# Side-chain swaps in a minibinder against a Hymenobacter DUF4259 protein

The starting design is an 81-residue helical minibinder that lays its first helix across a DUF4259 domain-containing protein from Hymenobacter, with helices 2 and 4 adding contacts. All structures and outcomes here are computed, and none has been measured.

Target: MGTWGSGNFDSDDALDYLSDIANPLVEKLMEVVENPELADADEESNHCMAAVEILTMLSQYYSDTRLNPQFVADCRRTVLTQWDETIDELDPDPDYKVARRQVMEQSFDKLLAVVKHWQ

Starting design: QSSSAASKEVKAELQRELNKLQVILHRGIEAGDPDLIEEVQERLNSPEVQDLMEKLADDPEMYKEVLAFRNLLKRKAEAAQ

A model of the two together, with the target as the first chain:
């Protein structure tokens, strides 16, 4: 039987559907680690940070063996490094630049805490 | 060509199964439900999952993922005793 409770995510069918939604997000982060240019500040870093936030939101119901603490740390380093190297080309508001970096750091730290808890 | 596509599909299928098993494992731990933890062990050893692992036996990335999951399962099952 592929059902073990009455909750919306207590079935194989629901978890398979959730996996179809979540897998592209994990694959995006895997691609960024392999190709840091995909985390430039003008667009792709925003997609990366959205993926991080969505995976954190989904973590109540979704888990992925590829999301381990080392991988999340690698993502954090890669994205922040590339963002730092490319953000000034956009001539950003200084207050935005400081605040944006803090949000990015906090988002990665939240995801890292989640994946550490699942270990 | 189709064998390359088939290998990619087999790998994706095993990754999906491992992820589902990890979700169910963590649900069993949070709920204090040892039957869910036992179900994870049974499903990991099922013919369906064993066939996927056998097809990917020489894939080093999947071997590492399976080993990591087996170690996680052992650790969590023992902690739940």
């Amino acid at each position: 039987m592929g059902t073990w409770g009455s909750g919306n995510f207590d079935s194989d069918d629901a978890l398979d559907y959730l996996s179809d939604i979540a897998n592209p997000l994990v694959e995006k982060l895997m691609e960024v680690v392999e190709n840091p240019e995909l985390a430039d500040a003008d667009e792709e870093s925003n997609h990366c940070m959205a993926a991080v936030e969505i995976l954190t939101m989904l973590s109540q119901y979704y888990s992925d063996t590829r999301l381990n603490p080392q991988f999340v740390a690698d993502c954090r380093r890669t994205v922040l490094t590339q963002w730092d190297e490319t953000i000034d080309e956009l001539d950003p508001d200084p207050d935005y630049k400081v605040a944006r970096r803090q949000v990015m750091e906090q988002s990665f730290d939240k995801l890292l805490a989640v994946v550490k808890h699942w270990q | 060509q189709s064998s390359s596509a088939a290998s990619k599909e087999v790998k994706a299928e095993l990754q999906r199964e491992l992820n589902k098993l990890q979700v169910i494992l963590h649900r069993g731990i949070e709920a204090g439900d040892p039957d869910l933890i036992e179900e994870v062990q049974e499903r990991l050893n099922s013919p369906e999952v064993q066939d996927l692992m056998e097809k990917l036996a020489d894939d080093p990335e999947m071997y590492k993922e399976v080993l990591a999951f087996r170690n996680l399962l052992k650790r969590k099952a023992e902690a739940a005793q």

The binder's Arg16, Lys20, Arg27 and Arg43 face target aspartates, while its Gln15, Asn19, Gln22 and Val23 meet the target's Tyr62–Arg66 loop. Each candidate carries swaps in the binder and is compared with the parent, the best design so far.

## Asparagine 19 to lysine, isoleucine 24 to valine, arginine 43 to glutamine

In the parent, Asn19 hydrogen-bonds to target Asp64 and Thr65, Ile24 rests against target Trp4, and Arg43 pairs with target Asp12. The candidate ranks far worse. It has no reliable modelled placement, so contacts cannot show which swap is responsible.

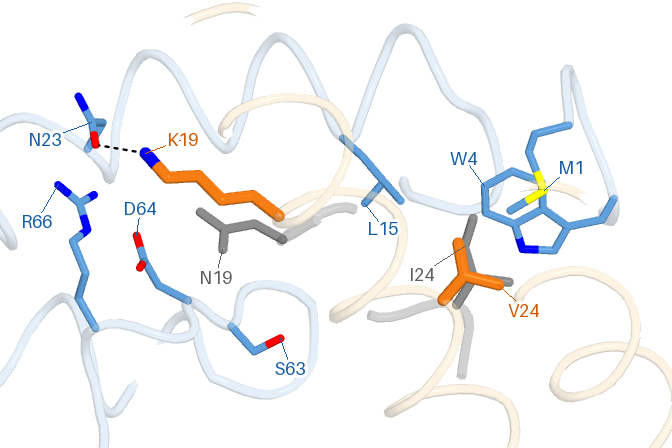
Asparagine 19 to lysine and isoleucine 24 to valine near target Asp64 and Trp4, with old side chains gray, new ones orange and target residues blue. Here and below, any dashes link polar atoms that lie close in one sampled model; the text counts only contacts that most of the models share.

## Glutamine 15 to leucine, arginine 16 to alanine, arginine 75 to lysine

Gln15 hydrogen-bonds to target Thr65, Arg16 forms salt bridges with target Asp16 and Asp20, and Arg75 grazes target Gln119. The predicted effect is negative. Leu15 retains packing against target Arg66, but the polar contacts at positions 15 and 16 vanish, and either loss could matter.

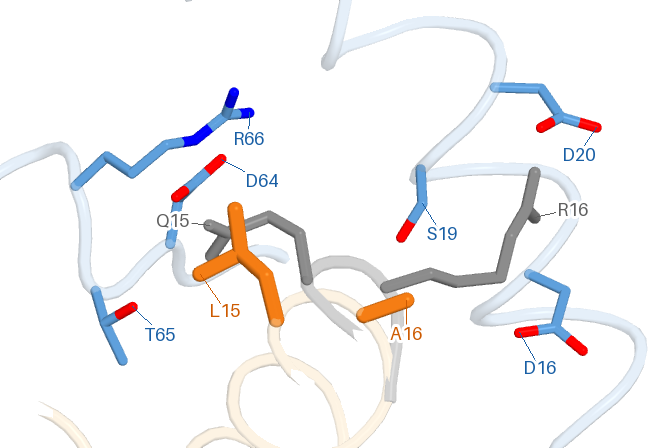
Glutamine 15 to leucine and arginine 16 to alanine, with target Asp16, Asp20 and Thr65.

## Histidine 26 to valine

His26 lies against target Trp118 and hydrogen-bonds to its backbone. The candidate ranks about level with the parent and is not kept. Valine preserves the packing, suggesting that the hydrogen bond is dispensable.

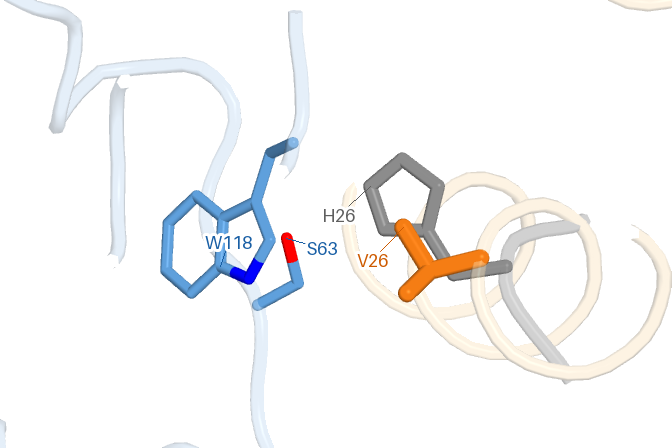
Histidine 26 to valine beside target Ser63 and Trp118.

## Glutamate 65 to arginine

Glu65 touches and hydrogen-bonds to target Thr65. This swap is computed to be neutral, and the parent stays. Arginine leans on target Arg66 instead, where the new packing may be offset by like-charge repulsion.

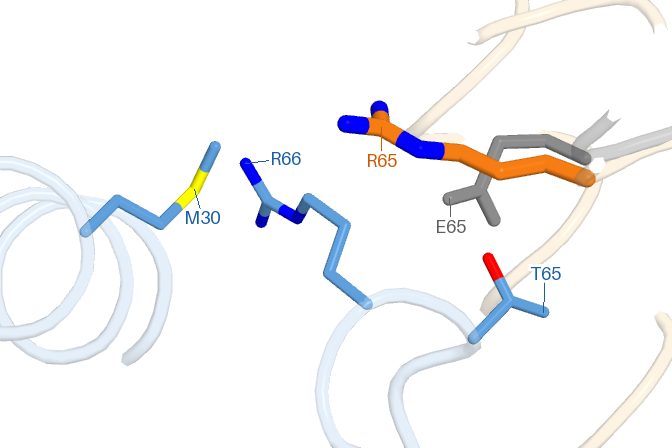
Glutamate 65 to arginine near target Thr65 and Arg66.

## Leucine 18 to arginine, glutamate 39 to glutamine, arginine 43 to phenylalanine

Leu18 and Glu39 only brush target Thr65 and Met1, respectively, while Arg43 pairs with target Asp12. The predicted effect is strongly negative, and the binder's placement becomes uncertain. Removing the salt bridge or charging a hydrophobic position could each contribute.

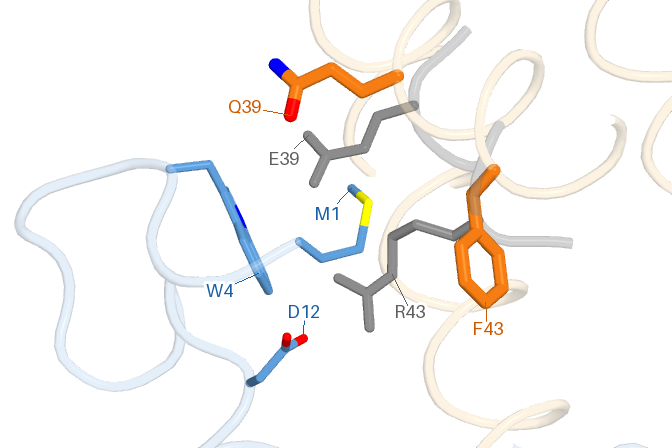
Arginine 43 to phenylalanine and glutamate 39 to glutamine, with target Met1, Trp4 and Asp12.

## Valine 23 to serine

Val23 sits among target Leu15, Tyr61, Tyr62 and Ser63. The candidate ranks better and becomes the parent. Ser23 hydrogen-bonds to the backbone of target Ser63, and the binder's Ile24, Arg27 and Glu30 gain contacts with target Leu15, Tyr61 and His117, respectively. A small polar side chain probably satisfies the loop backbone while letting the helix settle.

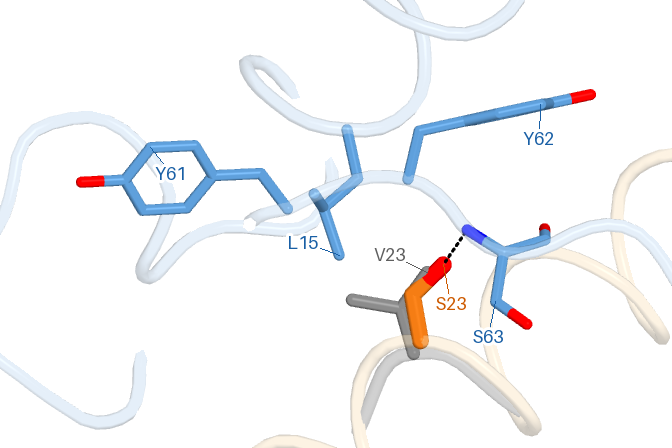
Valine 23 to serine among target Leu15, Tyr61, Tyr62 and Ser63.

## Glutamine 22 to aspartate, arginine 43 to lysine, phenylalanine 69 to tyrosine

Gln22 hydrogen-bonds to target Ser63, Arg43 pairs with target Asp12, and Phe69 skims target Thr65. Together the swaps are computed to be highly unfavorable. Asp22 keeps its hydrogen bond and Tyr69 meets target Thr65, but Lys43 loses the salt bridge, while the binder's Asn19 and Ser23 lose bonds to the target loop. Positive charge alone seems insufficient to hold that bridge, though the swaps' costs cannot be separated.

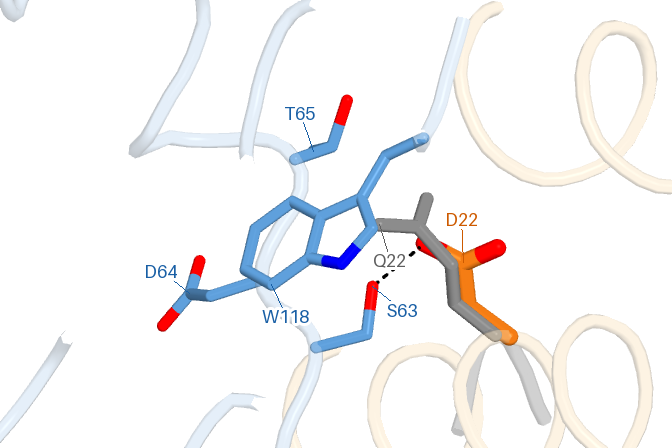
Glutamine 22 to aspartate beside target Ser63, Asp64 and Thr65.

## Histidine 26 to valine, alongside Ser23

In this parent, His26 touches target Trp118 without a hydrogen bond. The predicted effect is positive, and Val26 is carried forward. It keeps that contact, while Ser23 gains packing against target Tyr62. The swap may pay off now because histidine no longer has a bond to give up.

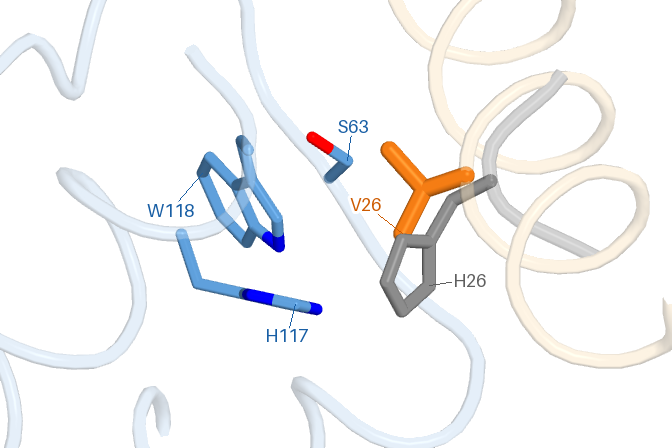
Histidine 26 to valine near target His117 and Trp118.

## Leucine 18 to arginine, asparagine 19 to leucine, lysine 20 to glutamine

Leu18 grazes target Thr65, Asn19 hydrogen-bonds to target Asp64 and Thr65, and Lys20 bridges target Asp12 and Asp16. This candidate ranks far worse and finds no dependable placement. Leucine cannot make side-chain hydrogen bonds and glutamine lacks lysine's charge, both plausible causes.

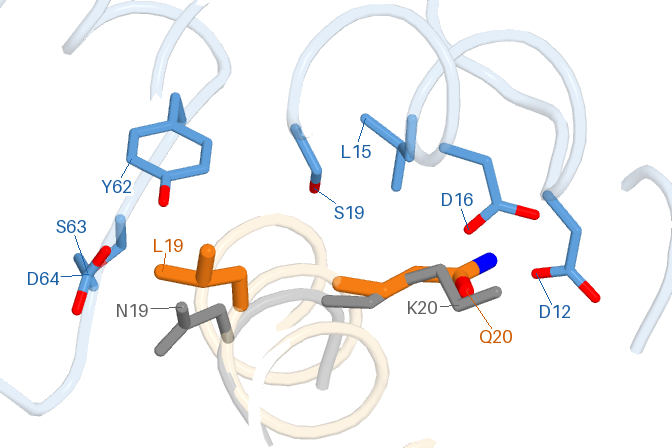
Asparagine 19 to leucine and lysine 20 to glutamine, overlaid on the parent's pose near target Asp12, Asp16 and Asp64.

## Leucine 44 to phenylalanine, aspartate 51 to glycine, glutamate 65 to glutamine

Leu44 and Asp51 make no lasting target contact, whereas Glu65 hydrogen-bonds to target Thr65. The combination is computed to be favorable, and all three swaps enter the parent. Gln65 keeps that bond and adds packing and a backbone hydrogen bond with target Arg66, while Phe44 and Gly51 remain off the interface. An amide, which both donates and accepts hydrogen bonds, may suit this loop, but its contribution is not isolated.

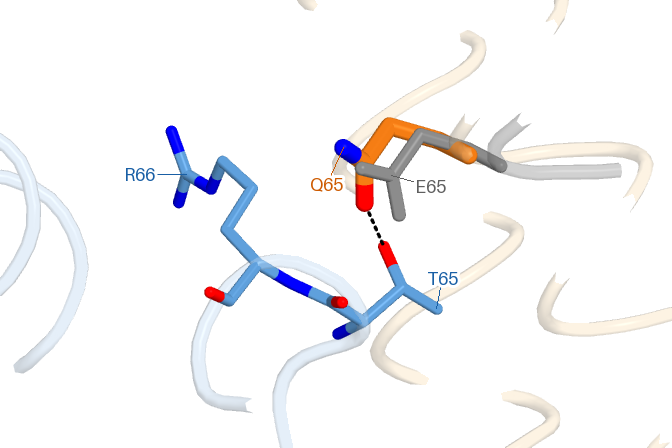
Glutamate 65 to glutamine beside target Thr65 and Arg66.

## Tyrosine 63 to valine

The binder's Tyr63 has no persistent target partner. The ranking hardly moves, and the parent stands. Valine has no partner either, which probably explains the indifference.

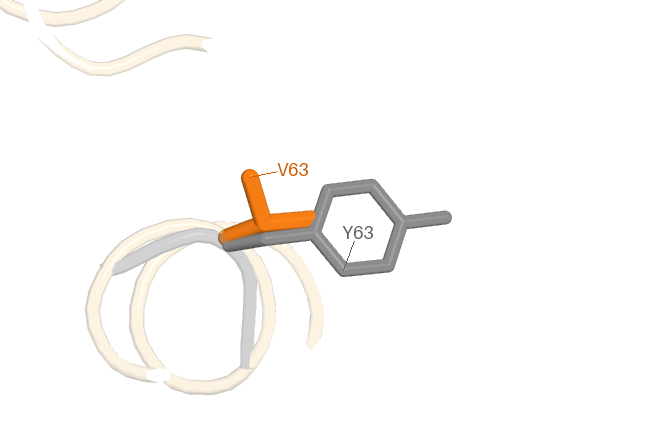
Tyrosine 63 to valine, with no target residue close enough to draw.

## Leucine 18 to asparagine

Leu18 makes only glancing contact with target Thr65. The predicted effect is strongly negative, with no trustworthy placement. So slight a contact does not explain this; leucine may instead support the binder's own helix packing.

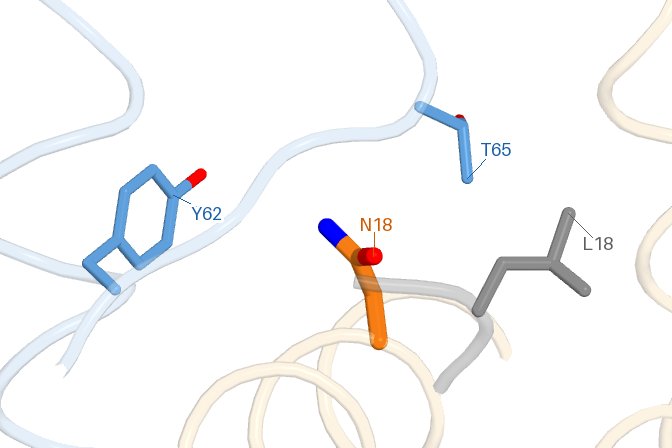
Leucine 18 to asparagine, overlaid on the parent's pose near target Tyr62 and Thr65.

## Alanine 57 to lysine

Ala57 occupies a binder loop outside the interface. The swap is computed to be neutral and is dropped. Lysine also stays out of contact, presumably leaving its charge little to act on.

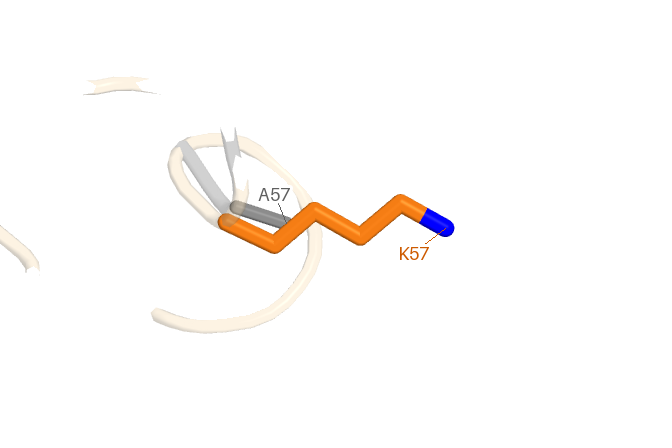
Alanine 57 to lysine, with no target residue in drawing range.

## Glutamate 39 to aspartate

Glu39 now rests against target Met1. The candidate ranks about the same, leaving the parent unchanged. The shorter aspartate scarcely reaches that methionine, suggesting the contact contributes little.

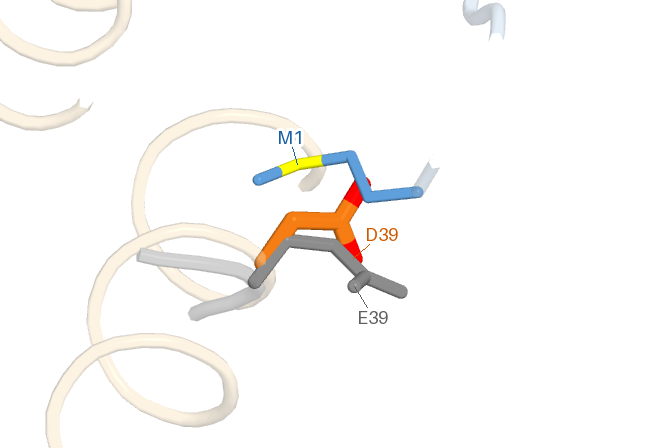
Glutamate 39 to aspartate near target Met1.

## Arginine 16 to leucine, glutamine 22 to leucine, glutamate 39 to aspartate

Arg16 pairs with target Asp16 and Asp20, Gln22 hydrogen-bonds to target Ser63, and Glu39 touches target Met1. The set is computed to be unfavorable. Those interactions disappear, although Leu22 still lies against the loop, and Gln65 loses target Arg66. Since Asp39 alone is neutral, the leucines are the likelier cause.

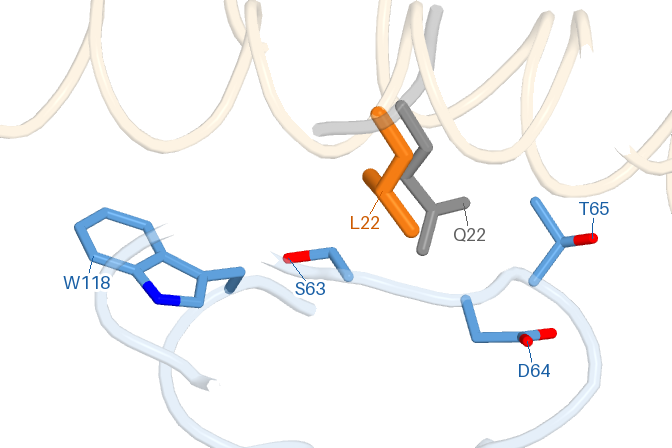
Glutamine 22 to leucine beside target Ser63, Asp64 and Thr65.

## Glutamate 30 to phenylalanine, arginine 43 to tyrosine, phenylalanine 69 to glutamine

Glu30 hydrogen-bonds to target His117, Arg43 pairs with target Asp12, and Phe69 rests on target Thr65. The candidate ranks far worse. Phe30 loses the hydrogen bond, Tyr43 trades the salt bridge for contact with target Met1, and Gln69 replaces Gln65 in bonding to target Thr65. The binder's Glu17 also approaches target Asp12 and Asp16, so poorer charge matching may contribute.

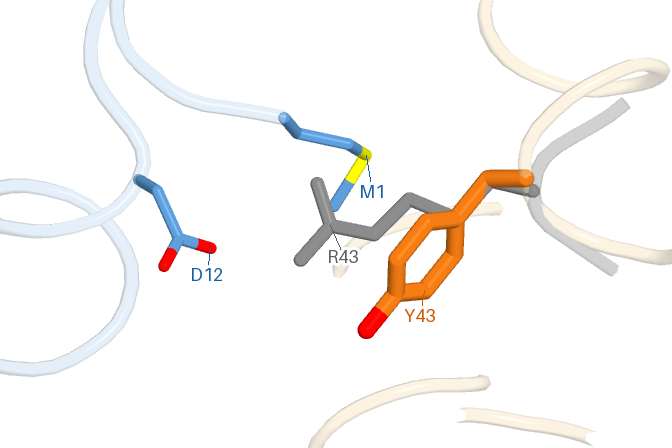
Arginine 43 to tyrosine near target Met1 and Asp12.

## Lysine 11 to glutamine, arginine 16 to leucine, glycine 28 to alanine

Of these, only Arg16 steadily engages the target, at Asp16 and Asp20. The predicted effect is negligible, and the parent remains. Leu16 forfeits the salt bridges, so they appear dispensable unless the other swaps compensate. That points toward Leu22 as the liability in the earlier Leu16 candidate.

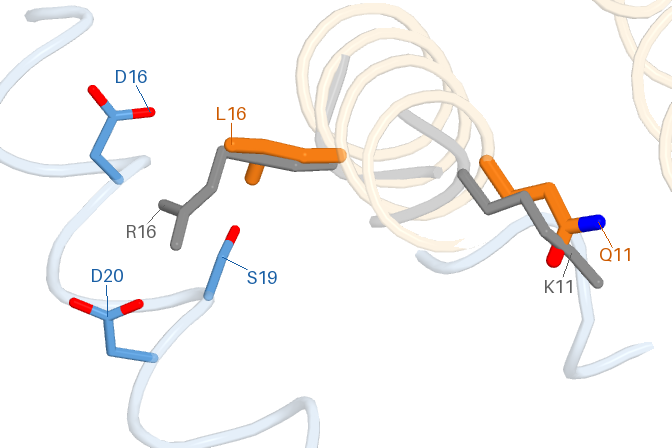
Arginine 16 to leucine and lysine 11 to glutamine, with target Asp16, Ser19 and Asp20.

## Glutamine 15 to alanine, leucine 18 to isoleucine, isoleucine 24 to tyrosine

Gln15 hydrogen-bonds to target Thr65, which Leu18 brushes, and Ile24 nestles against target Trp4 and Leu15. These swaps are computed to be very unfavorable, leaving the placement unresolved. A lost hydrogen bond, altered packing at position 18 or crowding by tyrosine could each be responsible.

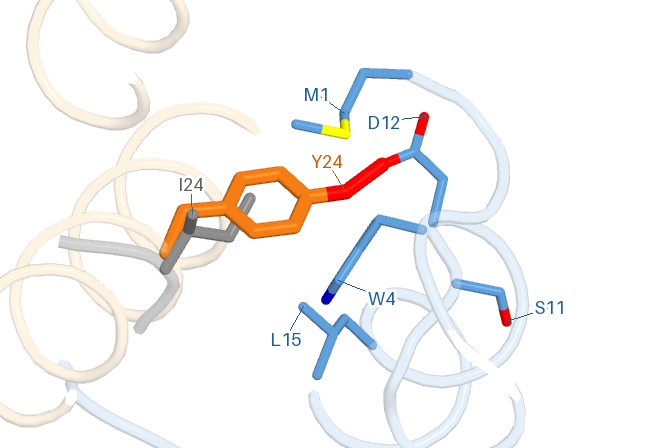
Isoleucine 24 to tyrosine near target Trp4, Asp12 and Leu15.

## The retained swaps

The best design combines valine 23 to serine, histidine 26 to valine, leucine 44 to phenylalanine, aspartate 51 to glycine and glutamate 65 to glutamine. It ranks far better than the start, with a confidently predicted interface.

Final design: QSSSAASKEVKAELQRELNKLQSILVRGIEAGDPDLIEEVQERFNSPEVQGLMEKLADDPEMYKQVLAFRNLLKRKAEAAQ

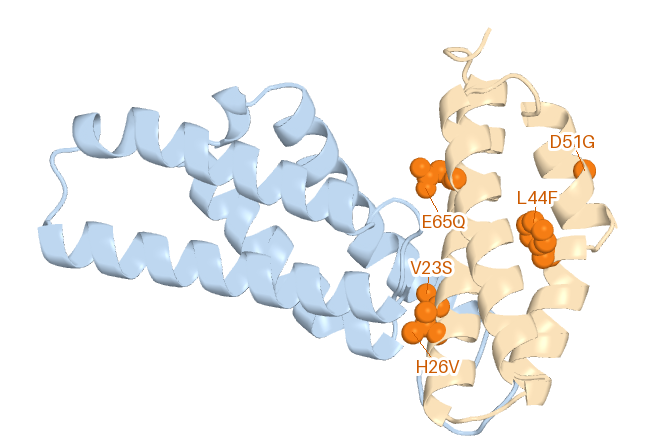
The final complex, with the target pale blue, the binder pale orange and side chains that differ from the start as orange spheres.

## What the predictions favor

Helix 1 carries most of the modelled interface. Along the target's Tyr62–Arg66 loop, the predictions favor neutral hydrogen-bonding side chains: a small serine at binder position 23 and, less directly supported, amides at 15, 19, 22 and 65. Compact hydrophobic residues suit the tryptophans, with Ile24 on target Trp4 and, once Ser23 is present, Val26 on target Trp118. The binder's Lys20, Arg27 and Arg43 complement the acidic patch of target Asp10, Asp12 and Asp16, whereas its Arg16 appears replaceable.

The predictions argue against making the binder's Leu18 polar, despite its marginal target contact. They also caution against replacing its Asn19, Lys20, Gln22, Ile24 or Arg43, although that evidence comes only from combined swaps.